# Editing a minibinder against the sulfur reduction protein DsrE

The target was the sulfur reduction protein DsrE from Betaproteobacteria, possibly a single domain of it. The site was a mostly helical, alanine-rich surface with a few polar and acidic side chains, and the binder was an 89-residue miniprotein. All structures and binding outcomes here were predicted by computer, and none was measured in an experiment.

Target sequence: MSGHPSLAILMWSADLSAPERLATPFVMAQAALALDATVELYFTARSVQLLTPAAGATPIGFGAERLALGAYLAQSHAAGVRMYACSQALHAAGLRREDLIPACQGLGGSVQFIDRSLDPAWRTLVF

Starting binder sequence: SSRLARLLQHVGEIRGPRMPPEARPYAGQAFAAVDRAAERSRGASPEEQARIASELIREVERIAEGAPKELQVEVMKIAMYLRALIYLN

A model of the two together, with the target as the first chain:
């Protein structure tokens, strides 16, 4: 049996228009990290905007666990989450890699995410 | 027992064996904080339980931040686990 599980999360429809819904994928990523999983986050479509420094100031979630998006991202990055942004989605949003937080590992995503989804060692979630 | 106390009852059992030996003093502080929060929550209103949970998470984060740099992530995983338990339940 493989050691620790691996989890790839696609952020596709998540954005700042519904910040109360936005914490769940990050809380699930943190749960996976706390259970020693390898975690990757892939940002495409409107979700690439979540990787900007300005978006990081936005409180997300609800109730007593509202935290800034940037705090969730920083905690995830410090624990080893790798983060990727779709280059076509960035171009459509008028963003360049330099406009993203430094924690973003690289550009690309859709083919690499599909590779994970076809790999029996990986599990996938989509938001 | 309270809802929060039920959520917290297995934290040490799940996280303790995963802690490297060097981190055990800091993990021990965090688990003691978990036990105190569970006790404080008995008979507490849902609003008080939410405050207790939020204070507990912040206390564990402070313990992790006070640990040596190479241990901080391992201790922070306790706070991450607590946040997942509380937020997702």
């Amino acid at each position: 049996m493989s050691g620790h599980p691996s989890l790839a999360i696609l952020m596709w429809s998540a954005d700042l228009s519904a910040p109360e819904r936005l914490a769940t994928p990050f809380v699930m990523a943190q749960a996976a990290l706390a259970l020693d999983a390898t975690v990757e986050l892939y940002f495409t479509a409107r979700s690439v905007q979540l990787l900007t420094p300005a978006a990081g100031a936005t409180p997300i979630g609800f109730g007593a666990e509202r935290l800034a998006l940037g705090a969730y991202l920083a905690q995830s990055h410090a624990a080893g989450v790798r983060m990727y942004a779709c280059s076509q989605a960035l171009h459509a949003a008028g963003l360049r890699r330099e406009d993203l937080i430094p924690a973003c590992q690289g550009l690309g995503g859709s083919v690499q995410f599909i590779d994970r989804s076809l790999d029996p060692a990986w599990r996938t979630l989509v938001f | 027992s309270s809802r929060l106390a039920r959520l917290l009852q297995h934290v040490g059992e799940i996280r303790g064996p995963r802690m490297p030996p060097e981190a055990r003093p800091y993990a021990g502080q965090a688990f003691a904080a978990v036990d105190r929060a569970a006790e404080r929550s008995r008979g507490a209103s849902p609003e008080e339980q939410a405050r207790i949970a939020s204070e507990l998470i912040r206390e564990v984060e402070r313990i992790a931040e006070g640990a040596p740099k190479e241990l901080q992530v391992e201790v922070m995983k306790i706070a991450m686990y607590l946040r997942a338990l509380i937020y997702l339940n």

On the target, helices supplied T24, V27, M28, Q30, A31, L33, A34, L35, Y72, Q75, A78 and A79 to the site. Strands added F62, E65 and L67, and loops added D36 and A64. The starting binder laid helix 4 across this surface, with R15 and R18 reaching in from helix 1. Each candidate was compared with its parent, meaning the best design up to that point.

## 1. R15Y

R15Y, in binder helix 1, ranked about level with the parent. The arginine had hydrogen bonded to the backbone of target A34, and the tyrosine kept a bond there while also resting against that alanine. Elsewhere, binder R83 picked up contact with target V27. Tyrosine could evidently stand in for arginine, but the added contacts brought no clear benefit, and the edit was not kept.

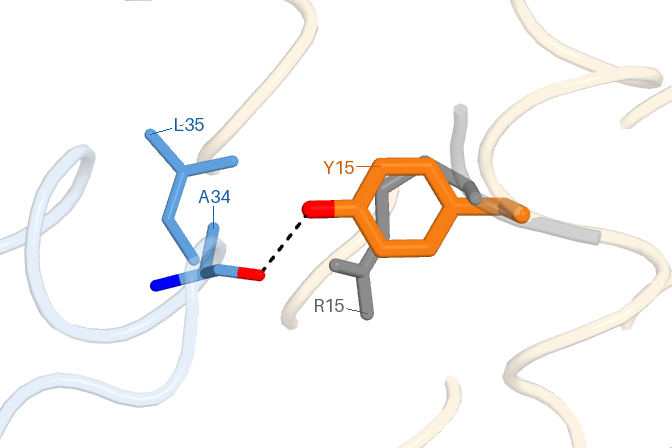
R15Y beside target A34 and L35, with the old side chain in gray, the new one in orange and target residues in blue. Each close-up shows one of several predicted models, with close polar atoms joined by dashes; only those that persist from model to model count as bonds in the text.

## 2. M80F

With M80F, in helix 4, the design ranked far higher. The methionine had sat against target Q30, L33, Q75 and A79, and the phenylalanine had the same neighbors. A plausible reading is that a flat, rigid ring covered this patch more fully than a flexible chain did.

Binder helix 3 also became involved: S54 touched target A64 and hydrogen bonded to its backbone, while E61 formed a hydrogen bond with target Q75. The gain may therefore have reflected better seating of the whole binder. This candidate became the parent.

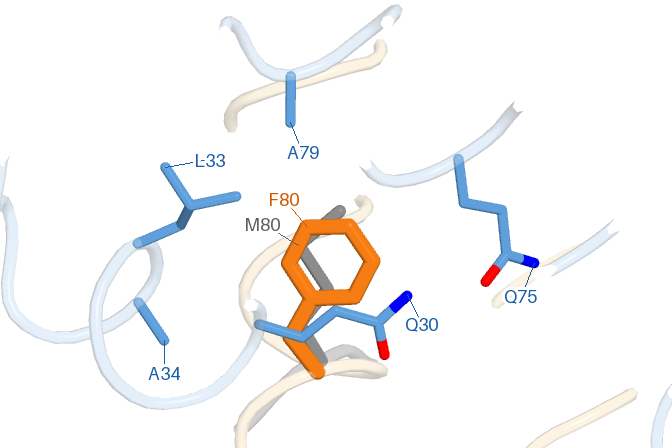
M80F among target Q30, L33, A34, Q75 and A79.

## 3. Y87Q

Y87Q, near the end of helix 4, ranked lower than the parent. The tyrosine had lain against target A23, V27, F62 and E65 and hydrogen bonded to the backbone of F62. Glutamine only grazed A23, V27, F62 and Y72, and binder S54 lost its hold on target A64. A smaller, polar side chain was probably a poor partner for this largely nonpolar patch. Y87 stayed.

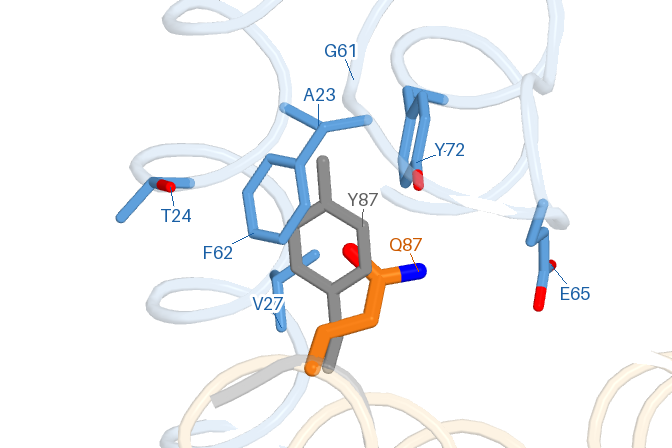
Y87Q with target A23, V27, F62, E65 and Y72.

## 4. F80L

The ranking fell far below the parent's with F80L. Where the phenylalanine had rested on target Q30, L33, Q75 and A79, the leucine variant gave no reliable binding arrangement to inspect. Leucine is hydrophobic too, so greasiness alone did not seem to be enough. Its shorter, branched shape may have failed to span the patch, and the edit was dropped.

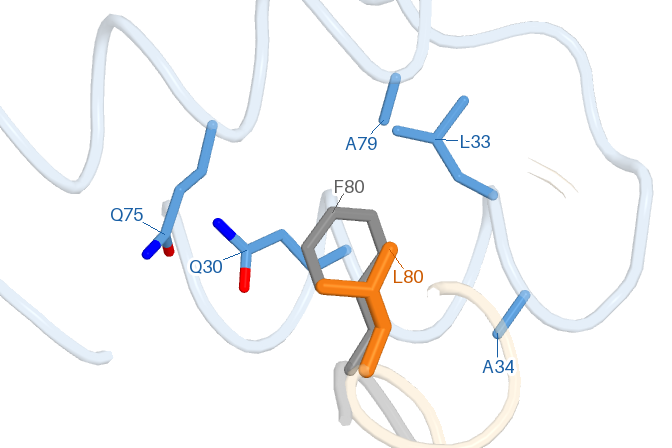
F80L near target Q30, L33, A34, Q75 and A79.

## 5. F80Y

F80Y ranked lower. The tyrosine ring still met target Q30, L33 and Q75, but it lost the phenylalanine's contact with A79, and binder S54 no longer nestled against target A64. The only chemical difference was a hydroxyl, which may have been awkward to accommodate beside nonpolar side chains and so shifted the ring. The parent kept F80.

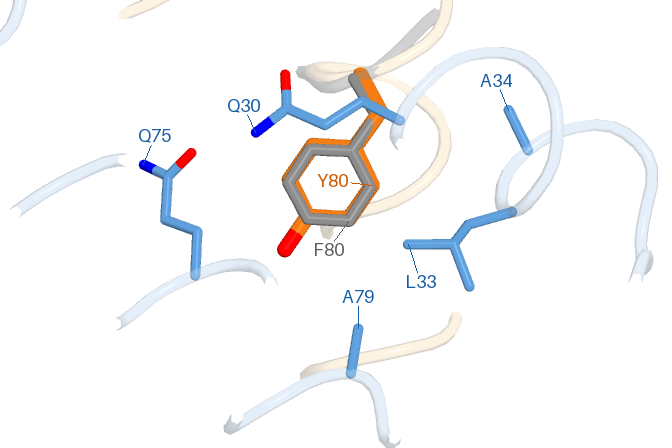
F80Y alongside target Q30, L33, A34, Q75 and A79.

## 6. R83F

Making R83F, about a turn along helix 4 from position 80, left the design ranked far lower. In the parent, the arginine lay against target V27 and Y72, hydrogen bonded to Q30 and formed a salt bridge with E65. The variant could not be placed on the target with confidence. Phenylalanine offers nonpolar surface but neither a charge nor a hydrogen bond donor, which likely explained the drop. The edit was discarded.

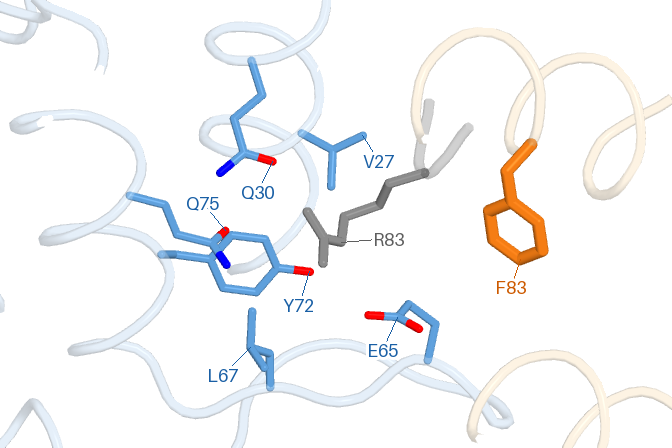
R83F overlaid on the parent's pose, with target V27, Q30, E65 and Y72.

## 7. Y87L

Y87L made no real difference to the ranking. Leucine stayed against target F62 and E65 but gave up the tyrosine's contacts with A23 and V27 and its hydrogen bond to the F62 backbone. Nearby, binder R83 gained a hydrogen bond to target Q75 and binder L88 reached target M28, while binder A84 came away from target A31.

Taken with the glutamine result, this suggested that position 87 needed nonpolar bulk against target F62 more than it needed a ring or a hydroxyl. The parent was unchanged.

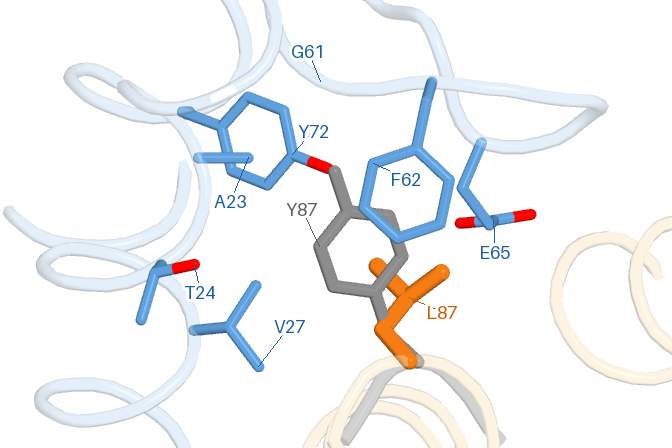
Y87L with target A23, V27, F62, E65 and Y72.

## 8. E61R

E61R, in helix 3, ranked below the parent. The glutamate had hydrogen bonded to target Q75, whereas the arginine merely brushed it, and binder S54 lost both its contact and its hydrogen bond with target A64. Reversing the charge on a face that already carried binder R58 may have unsettled the way helix 3 met the target. The edit was not carried forward.

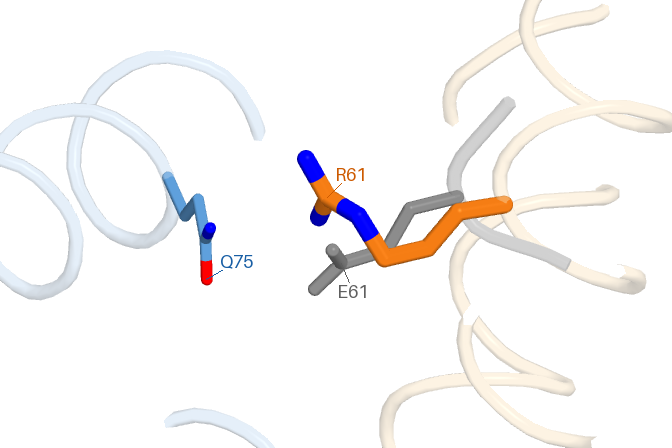
E61R next to target Q75.

## 9. F80V

A far lower ranking came with F80V. The phenylalanine's fit against target Q30, L33, Q75 and A79 gave way to a complex too uncertain to interpret. Valine is shorter than leucine and branches close to the backbone, which also makes it less comfortable in a helix. Together, the two results suggested that this position needed reach, which the original methionine had also offered. F80 remained.

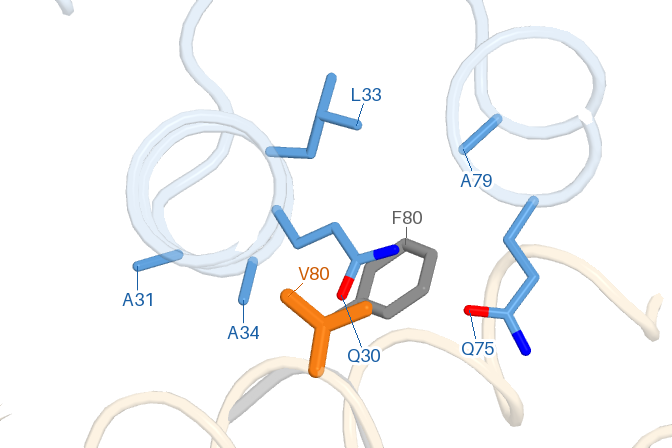
F80V overlaid on the parent's pose, with target Q30, A31, L33, A34, Q75 and A79.

## 10. R83S

R83S also ranked far lower than the parent. No dependable pose emerged to replace the one in which arginine tied together target V27, Q30, E65 and Y72. Serine can form hydrogen bonds, but it is uncharged and was presumably much too short to reach those partners. Neither a large nonpolar residue nor a small polar one had substituted for R83, which was retained.

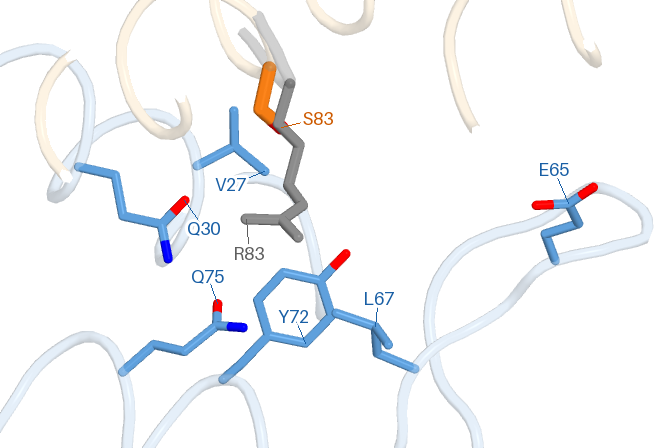
R83S near target V27, Q30, E65 and Y72.

## 11. R15Y

R15Y, this time on the parent carrying F80, ranked far higher. The arginine in this parent already touched target A34 and hydrogen bonded to its backbone, and the tyrosine did the same. The only other change was that binder A84 lost contact with target A31, so the contacts did not explain the gain.

A stiffer ring may have steadied helix 1 against the target once F80 had seated the rest, though that is conjecture. The transferable point was that an edit with no effect in one background could matter greatly in another. This candidate became the parent, carrying R15Y/M80F.

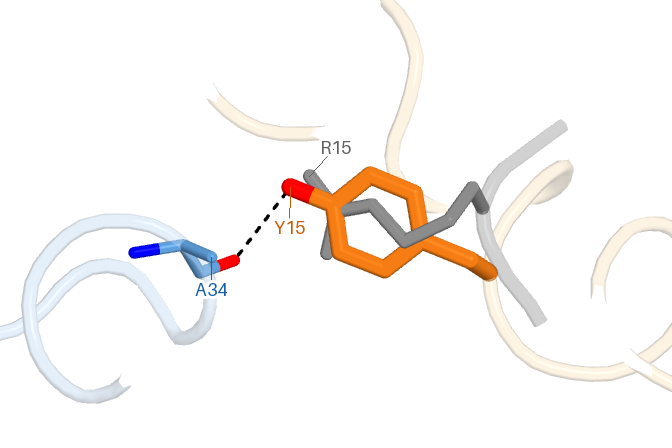
R15Y beside target A34.

## 12. E61M

The ranking held roughly steady with E61M. Methionine traded the glutamate's hydrogen bond to target Q75 for nonpolar contact with the same residue. Binder M76 also came against Q75 and binder R83 hydrogen bonded to it, while the salt bridge between binder R58 and target E65 disappeared.

These changes may have offset one another. Position 61 apparently did not require a negative charge, so the earlier trouble with arginine more likely came from its positive charge or its size. E61 was left in place.

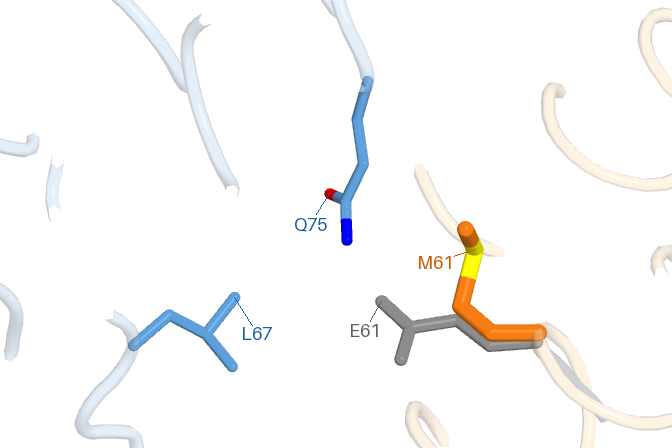
E61M with target L67 and Q75.

## 13. R83H

With R83H, the candidate ranked far lower. Histidine stayed against target Y72 but lost the arginine's contact with V27, its hydrogen bond to Q30 and its salt bridge with E65. Binder S54 also lost its hydrogen bond to the backbone of target A64. Histidine is shorter and mostly uncharged at neutral pH, so all the substitutions here pointed to a need for arginine's combination of length and charged, hydrogen-bonding tip. The edit was rejected.

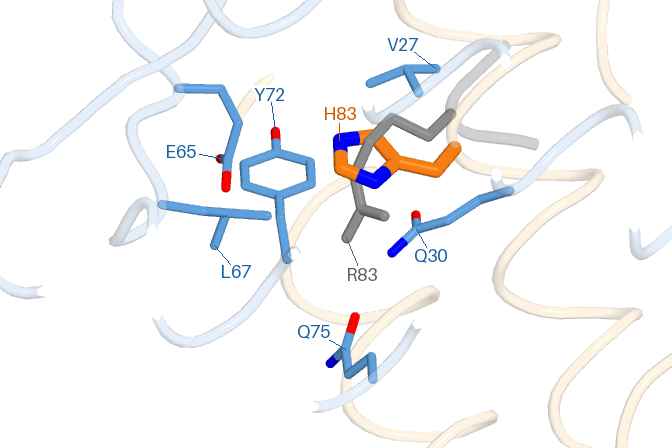
R83H among target V27, Q30, E65 and Y72.

## 14. I14L

I14L, in helix 1, ranked on a par with the parent. Although the position adjoined binder Y15, neither isoleucine nor leucine made lasting contact with the target. A swap between similar hydrophobic residues probably left the binding face undisturbed, and it was not adopted.

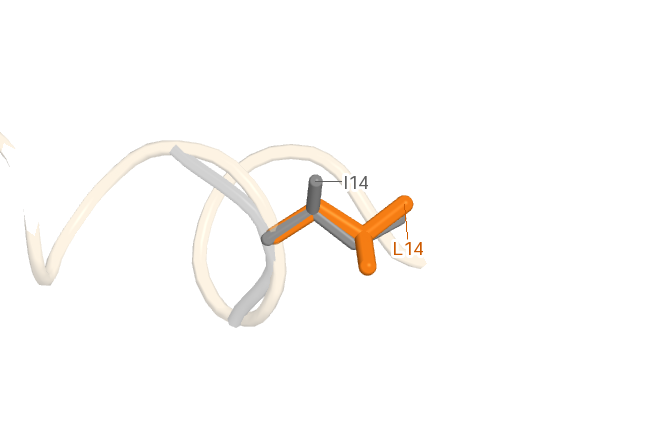
I14L, with no target residue near enough to show.

## 15. A30G

A30G, in helix 2, left the ranking essentially where it was. Neither the alanine nor the glycine engaged the target consistently. Glycine generally destabilizes helices, but any such cost did not show in this comparison. The parent kept its alanine.

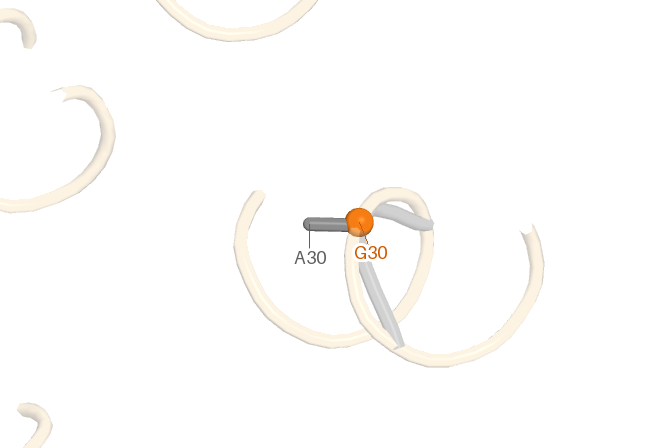
A30G, with no target residue within drawing range.

## 16. Y26W

Y26W, also in helix 2, ranked much like the parent. The tyrosine had no persistent target contact, and the larger tryptophan found none either. Extra aromatic surface presumably had little to offer where it did not meet the target, and the edit was not kept.

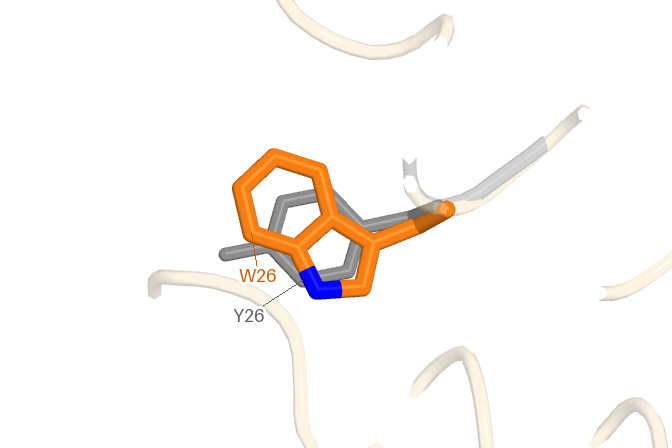
Y26W, with no target residue close enough to appear.

## The final design

The best design was candidate 11, carrying R15Y/M80F. It ranked far higher than the starting binder, and its interface was predicted with confidence.

Final binder sequence: SSRLARLLQHVGEIYGPRMPPEARPYAGQAFAAVDRAAERSRGASPEEQARIASELIREVERIAEGAPKELQVEVMKIAFYLRALIYLN

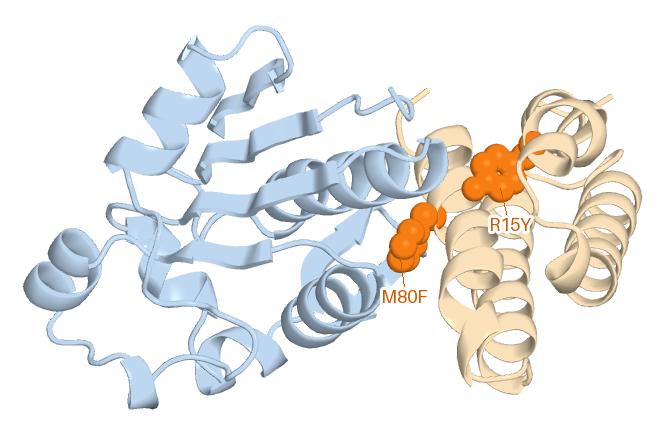
The final complex, with the target in pale blue, the binder in pale orange and the side chains changed from the start as orange spheres.

## What this target wants from a binder

The predictions favored an interface centered on binder F80 and R83 in helix 4. Position 80 did best with a plain phenyl ring against target Q30, L33, Q75 and A79. Position 83 favored arginine, long enough to lie along target V27 and Y72 and able to pair with Q30 and E65. Position 87 accepted tyrosine or leucine against target F62, and tyrosine was preferred at position 15, beside target A34, once F80 was present.

Around these, binder R18 and K77 formed salt bridges with target D36, binder V73 met target A79, and binder L88 covered target V27, M28 and F62, though none was tested by substitution. Helix 3 added S54 at target A64, R58 at target E65, and E61 at target Q75, where methionine also served. Weakening of the S54 contact repeatedly accompanied lower rankings, making it a useful warning sign rather than a proven cause.

The predictions argued against branched aliphatic residues or a hydroxylated ring at position 80, phenylalanine, serine or histidine at 83, glutamine at 87 and arginine at 61. The edits away from the interface, at 14, 26 and 30, offered no predicted advantage.